Side-chain replacements in a minibinder against a putative Xre family protein

The starting design was a helical minibinder of 69 residues, modelled with its first and third helices against a putative Xre family DNA-binding protein from Actinomycetes. Every structure and binding outcome described here was computed, not measured.

Target sequence: MVSSDGRTNPMSRNVLRGFDKDAFAAARKAARMSRGDVARLADTTAATIRNWEIGAVSPQIDFLARATKALNIQVGDVVVTDPEQRFLSDYRCLVGLTQPQLGKVCGLTTTTITRIERGEIALTDKIQTALAEALGISGEQVNRAYLKAKRRPPGTPA

Starting binder: QSFLDILEDEMRRLFEEHKNSPDPEIASKVGRIHAEYFPEFMAARKAGDPKKAKRVALKYARLMEKAIN

Co-folded model of the target and the binder:
């Protein structure tokens, strides 16, 4: 199932934690842009933007990254997570990348990225270094975020 | 231009646009919201507490939306 409306879909398996719908709406209003204006520039629909702003769904990160670019803000202005609780996927979302996009930057397959983010395969020194560079964080932060996901309670998405 | 600059500009715009509303209920609510929360926002910025400043600005925006609409 693939969606262009910015909703989380099963193929991406992306979980966007910490979306701040009120910060997003405030930024849009400050830019004097309608929901339709943001939607057009983010290549989605006004209904999708409305659903983000009322909290009905969390954005898919590629659409959010385009929307924040249109608003001239950073993803971190409208996504709030506790640095001590971050999974690798949270750091990836903060730089506005989907799993395939991070894979392209790191020279890794999408499947490898997905499995690393879930703690299902080992975080080798080579992968740790590539992720640290791609995400703009330290190797220690990469390792801590990896272990956080690996050790997460059953049923917790990573 | 930082995100707090964006929020501050919007707070000032909302106040200036509505402080003299011909609807006295709107003018009164707008004035009270600004008087209560804008100094708190500015104080949080001066204290170097951007998380609190953001929180106050978003509360201000929510209250203003309700007061105006």
């Amino acid at each position: 199932m693939v969606s262009s409306d910015g909703r989380t879909n099963p193929m991406s398996r992306n979980v966007l934690r910490g979306f701040d719908k009120d910060a997003f709406a405030a930024a849009r209003k400050a830019a004097r842009m309608s929901r339709g204006d943001v939607a057009r520039l983010a290549d989605t629909t006004a209904a999708t933007i409305r659903n983000w702003e009322i909290g009905a769904v969390s954005p898919q990160i590629d659409f959010l990254a385009r929307a924040t670019k249109a608003l001239n803000i950073q993803v971190g202005d409208v996504v709030v997570t506790d640095p001590e609780q971050r999974f690798l996927s949270d750091y990836r979302c903060l730089v506005g990348l989907t799993q395939p996009q991070l894979g392209k930057v790191c020279g890794l397959t999408t499947t490898t990225i997905t499995r690393i983010e879930r703690g299902e395969i080992a975080l080798t020194d080579k992968i740790q270094t590539a992720l640290a560079e791609a995400l703009g964080i330290s190797g220690e932060q990469v390792n801590r975020a990896y272990l956080k996901a690996k050790r997460r309670p059953p049923g917790t998405p990573a | 231009q930082s995100f707090l600059d964006i929020l501050e500009d919007e707070m000032r715009r909302l106040f200036e646009e509505h402080k003299n509303s011909p609807d006295p209920e709107i003018a009164s609510k707008v004035g009270r919201i600004h008087a209560e929360y804008f100094p708190e926002f500015m104080a949080a910025r001066k204290a170097g507490d951007p998380k609190k400043a953001k929180r106050v600005a978003l509360k201000y925006a929510r209250l203003m939306e309700k007061a105006i609409n």

On binder helix 1, Phe3 rested against target Ala23, Ala27, Ile73 and Asp77, Glu10 against target Ala30, and Arg13 against the similarly charged target Arg32. On helix 3, Lys54 formed a salt bridge with target Asp20 and a hydrogen bond to the backbone of target Asp77. Further along, Leu58 lay on target Asp22 and Ala23, and Glu65 paired with target Lys29. Each round made one replacement in the incumbent, the best binder design so far.

Round 1. Arginine in place of Ile6 was predicted to bind far more weakly. This helix 1 isoleucine had only grazed target Ala30, Asn72 and Ile73, and the variant could not be placed reliably. A long, charged side chain may have been unsuited to this mostly nonpolar spot.

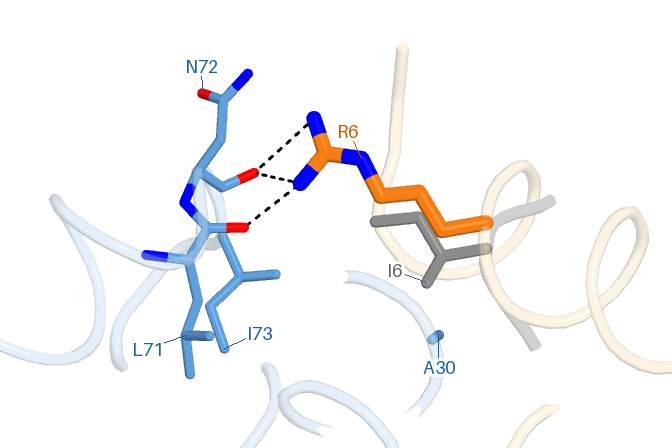
Arginine (orange) in place of Ile6 (gray), with target Ala30, Leu71, Asn72 and Ile73 in blue. Here and below, any dashes link polar atoms that lie close in one sampled model; the text follows the consensus of the predictions, so the two can differ.

Round 2. Tyrosine in place of Phe3 was strongly disfavored by the calculation. Phenylalanine had nestled among target Ala23, Ala27, Ile73 and Asp77, whereas tyrosine gave no dependable complex. Its extra hydroxyl may have lacked room or a hydrogen-bond partner.

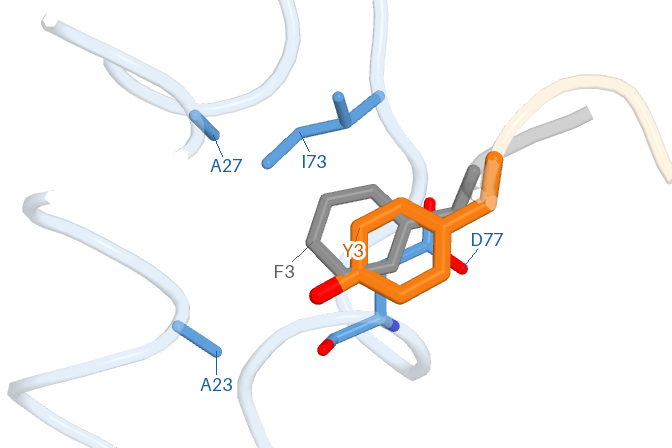
Tyrosine in place of Phe3, overlaid on the incumbent's pose, with target Ala23, Ala27, Ile73 and Asp77.

Round 3. Glutamate in place of Leu58 brought a large predicted loss. Leucine's packing on target Asp22 and Ala23 gave way to an uncertain arrangement, plausibly because a negative charge now faced target Asp20 and Asp22.

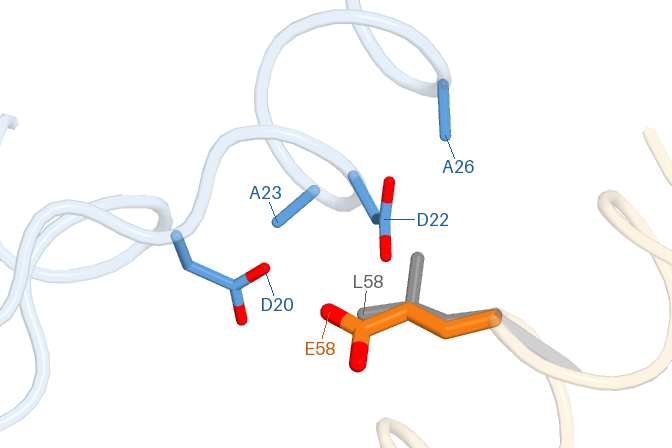
Glutamate in place of Leu58, overlaid on the incumbent's pose, with target Asp20, Asp22, Ala23 and Ala26.

Round 4. Glutamate in place of Arg13 was predicted to diminish binding sharply. Reversing the charge beside target Arg32 might have turned repulsion into attraction, yet no convincing complex emerged. Simple charge pairing did not explain the result.

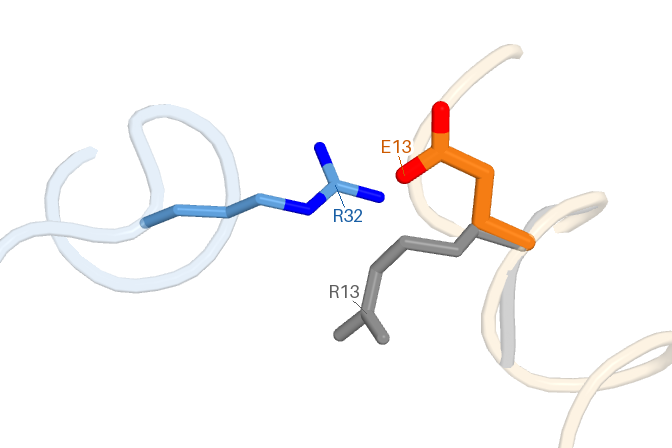
Glutamate in place of Arg13, overlaid on the incumbent's pose, with target Arg32.

Round 5. With glutamate in place of Phe3, the design was predicted to bind much more weakly. Its position became uncertain, probably because burying a charge against the target alanines and isoleucine that the ring had covered is costly.

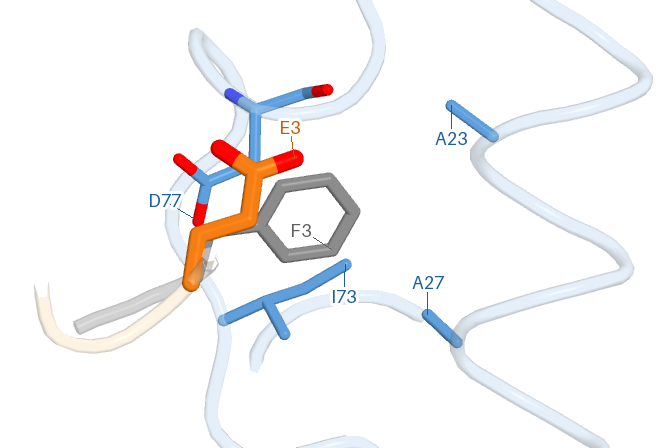
Glutamate in place of Phe3, overlaid on the incumbent's pose, with target Ala23, Ala27, Ile73 and Asp77.

Round 6. Leucine in place of Phe3 produced a large predicted loss. Although still nonpolar, it gave no reliable fit, suggesting that the patch around target Ala27 and Ile73 needed the ring's size or flat shape too.

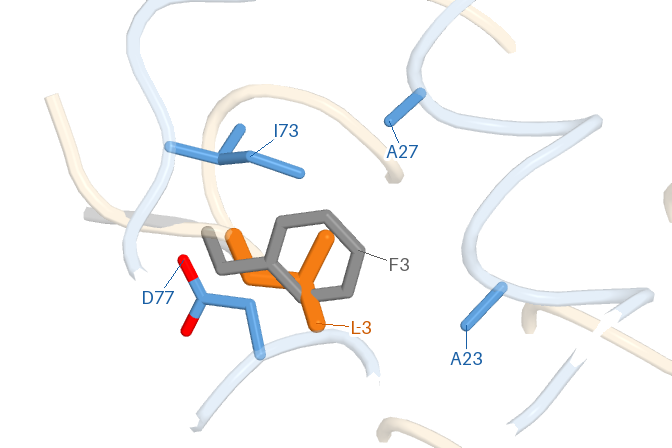
Leucine in place of Phe3, overlaid on the incumbent's pose, with target Ala23, Ala27, Ile73 and Asp77.

Round 7. Proline in place of Leu58 was heavily disfavored by the calculation. No trustworthy contacts succeeded those with target Asp22 and Ala23. Proline lacks the backbone hydrogen that a helix relies on, so it may have distorted helix 3 besides removing leucine's packing.

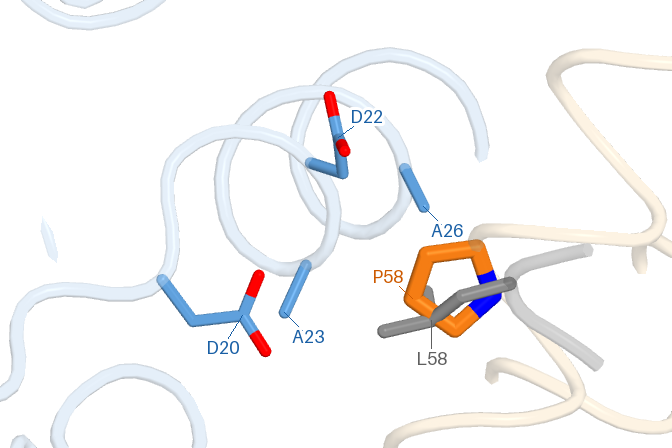
Proline in place of Leu58, with target Asp20, Asp22, Ala23 and Ala26.

Round 8. Alanine in place of Phe3 was predicted to diminish binding greatly. The binder had no well-defined seat, presumably because a methyl group could not span the surface from target Ala23 to Ile73 as the ring had.

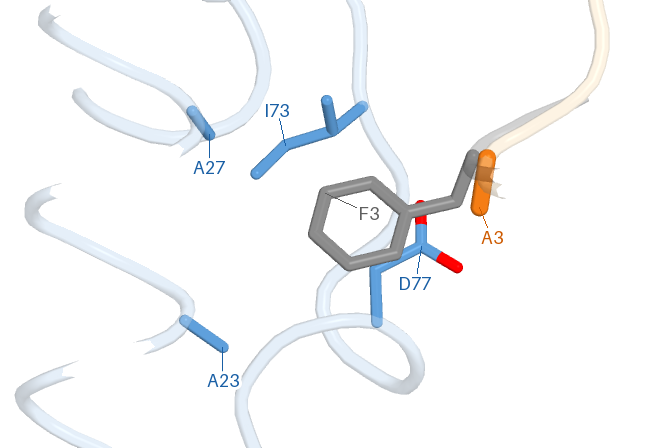
Alanine in place of Phe3, overlaid on the incumbent's pose, with target Ala23, Ala27, Ile73 and Asp77.

Round 9. For histidine in place of Phe3, the predicted loss was large, and the complex was left in doubt. Histidine kept a flat ring, but a smaller, more polar one that probably matched the target's nonpolar patch poorly.

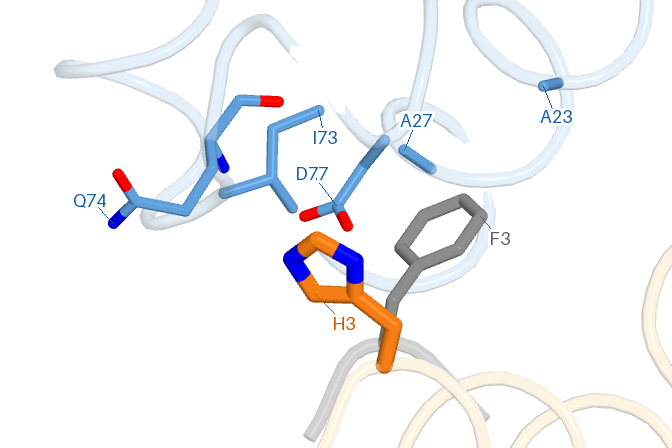
Histidine in place of Phe3, overlaid on the incumbent's pose, with target Ala23, Ala27, Ile73, Gln74 and Asp77.

Round 10. Arginine in place of Lys54 was predicted to bind more tightly, and this variant became the incumbent. Like lysine, it made a salt bridge with target Asp20 and a hydrogen bond to the target's Asp77 backbone. Its broad guanidinium group, with several hydrogen-bond donors, may have served both partners more comfortably.

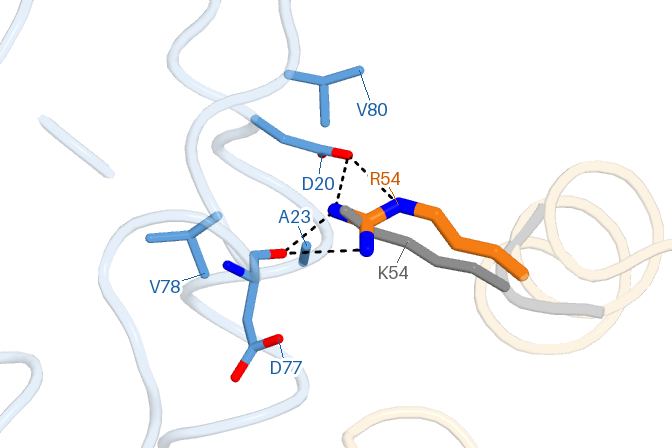
Arginine in place of Lys54, with target Asp20, Ala23, Asp77, Val78 and Val80.

Round 11. Tyrosine in place of Ile6 was strongly disfavored by the calculation. Isoleucine had lightly brushed target Ala30 and Ile73, while the variant found no credible placement. The rigid ring was perhaps too bulky for that gap.

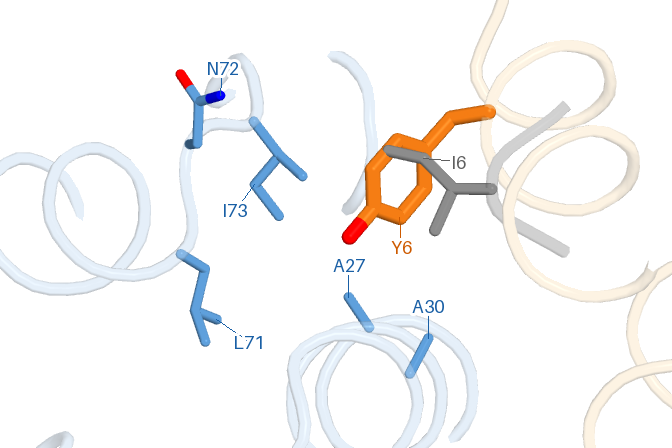
Tyrosine in place of Ile6, with target Ala27, Ala30, Leu71, Asn72 and Ile73.

Round 12. Aspartate in place of Glu65 gave a predicted gain and joined Arg54 in the incumbent. Both acids formed a salt bridge with target Lys29, so the contacts alone did not account for the difference. The shorter side chain may have given up less freedom on pairing.

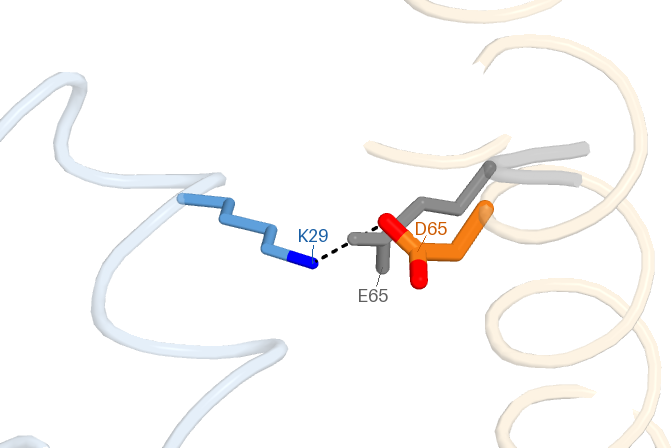
Aspartate in place of Glu65, with target Lys29.

Round 13. Lysine in place of Arg54, a reversion with Asp65 now present, was predicted to bind far more weakly. The links to target Asp20 and Asp77 persisted, and binder Arg13 picked up packing against target Arg32. The result agreed with round 10, though these contacts left its size unexplained.

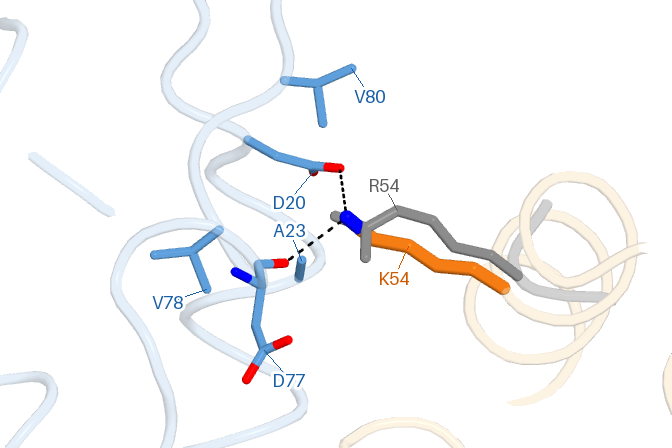
Lysine in place of Arg54, with target Asp20, Ala23, Asp77, Val78 and Val80.

Round 14. Asparagine in place of Phe3 led to a steep predicted loss. No reliable complex remained, and a small polar amide seemed a poor substitute for the ring's packing on target Ala23, Ala27, Ile73 and Asp77.

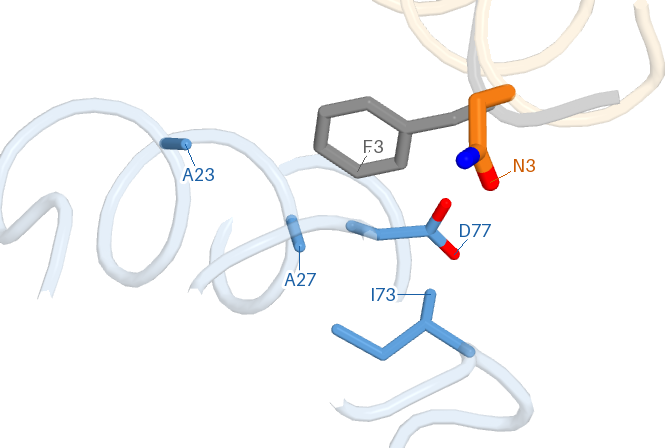
Asparagine in place of Phe3, overlaid on the incumbent's pose, with target Ala23, Ala27, Ile73 and Asp77.

Round 15. Methionine in place of Ile6 left predicted binding essentially unchanged, and the incumbent kept isoleucine. Glancing contacts became packing on target Ala27, Ala30 and Ile73, and binder Arg13 settled against target Arg32. A flexible nonpolar chain apparently fitted here, but more contact did not make a better design.

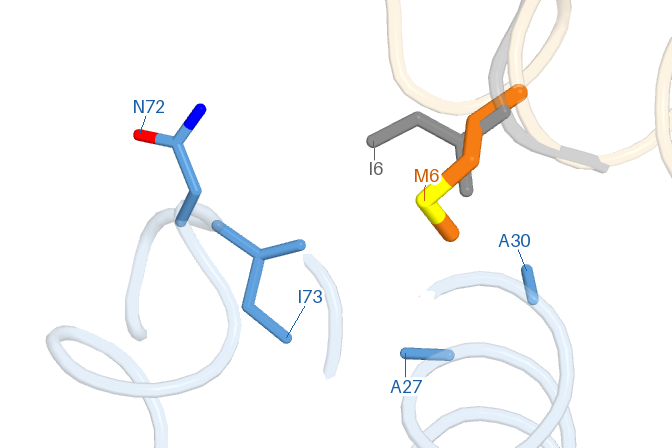
Methionine in place of Ile6, with target Ala27, Ala30, Asn72 and Ile73.

Round 16. Aspartate in place of Arg13 was predicted to diminish binding severely. It removed the positive charge near target Arg32 but, like glutamate, left the binder's placement unresolved. Arginine apparently supplied something that outweighed the repulsion.

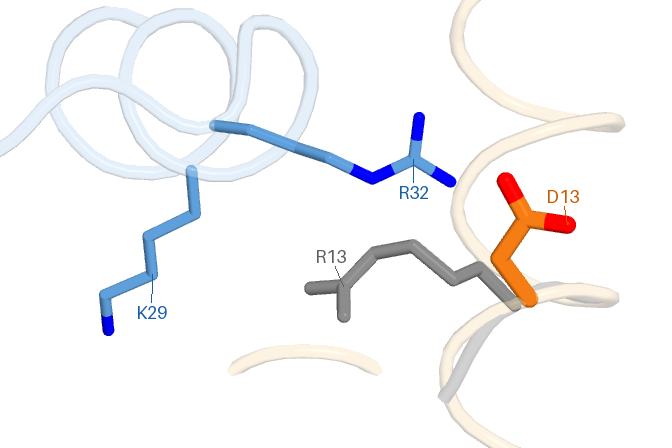
Aspartate in place of Arg13, overlaid on the incumbent's pose, with target Lys29 and Arg32.

Round 17. Leucine in place of Phe3, now alongside Arg54 and Asp65, was again strongly disfavored by the calculation. Without the ring on the patch around target Ile73, no dependable complex appeared. The improvements on helix 3 did not compensate.

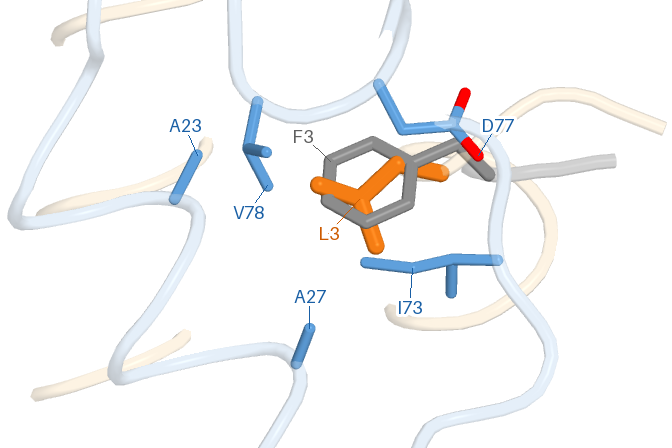
Leucine in place of Phe3, with target Ala23, Ala27, Ile73, Asp77 and Val78.

Round 18. Tyrosine in place of Glu10 was predicted to boost binding greatly and was carried into the incumbent. Both side chains lay against target Lys29 and Ala30, but the ring probably offered a broader nonpolar face. One turn along helix 1, Arg13 gained hydrogen bonds to the backbone of both target residues and packing on Ala30, so part of the benefit may have been indirect.

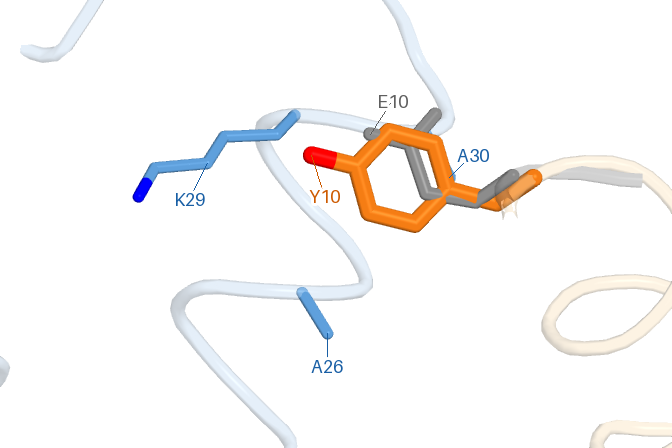
Tyrosine in place of Glu10, with target Ala26, Lys29 and Ala30.

Round 19. Methionine in place of Arg13 resulted in a predicted loss. It still leaned on target Arg32, without the repulsion, but gave up the packing on target Ala30 and the hydrogen bonds to the Lys29 and Ala30 backbone. Those contacts likely mattered more than the charge conflict.

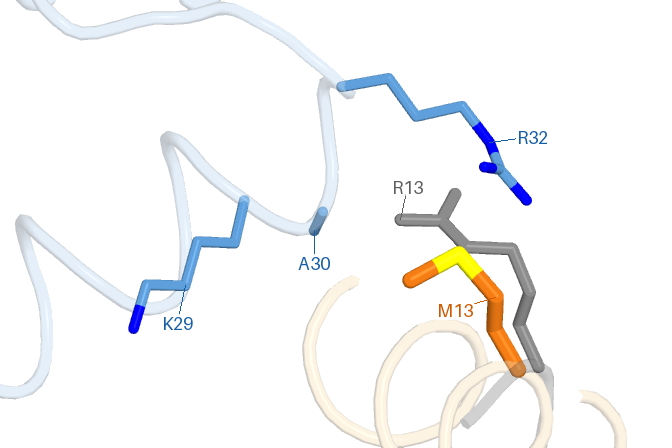
Methionine in place of Arg13, with target Lys29, Ala30 and Arg32.

The best design overall was the incumbent from round 18, with tyrosine in place of Glu10, arginine in place of Lys54 and aspartate in place of Glu65. It was predicted to bind far more tightly than the start, and its interface was modelled with confidence.

Final binder: QSFLDILEDYMRRLFEEHKNSPDPEIASKVGRIHAEYFPEFMAARKAGDPKKARRVALKYARLMDKAIN

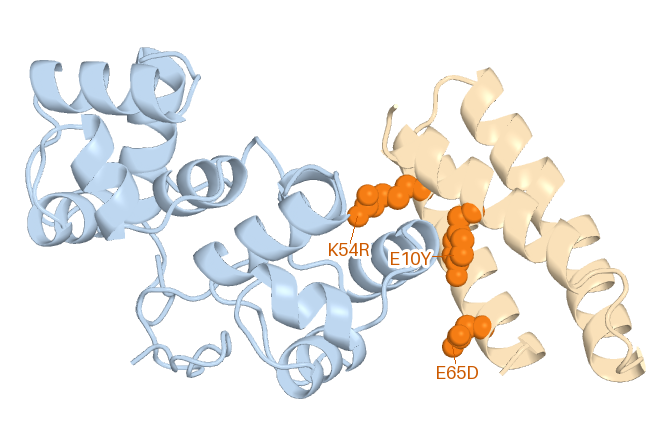
The final complex, with the target pale blue, the binder pale orange and the side chains that differ from the start as orange spheres.

On binder helix 1, the predictions favored phenylalanine at position 3, covering target Ala23, Ala27, Ile73 and Asp77, and tyrosine at position 10, over target Lys29 and Ala30. They favored arginine at position 13, where it could donate hydrogen bonds to the target backbone. Position 6 accepted either nonpolar isoleucine or methionine.

On helix 3, they favored leucine at position 58 against target Ala23, flanked by charges complementary to the target: arginine at 54 for Asp20 and the Asp77 backbone, and aspartate at 65 for Lys29. The final model also showed salt bridges from binder Glu17 to target Arg32 and from binder Arg62 to target Asp22, though neither position was varied.

The predictions argued against smaller or more polar side chains at position 3, arginine or tyrosine at 6, lysine at 54, and glutamate or proline at 58. They also argued against trading Arg13 for an acid or methionine merely because a like charge sat nearby on the target.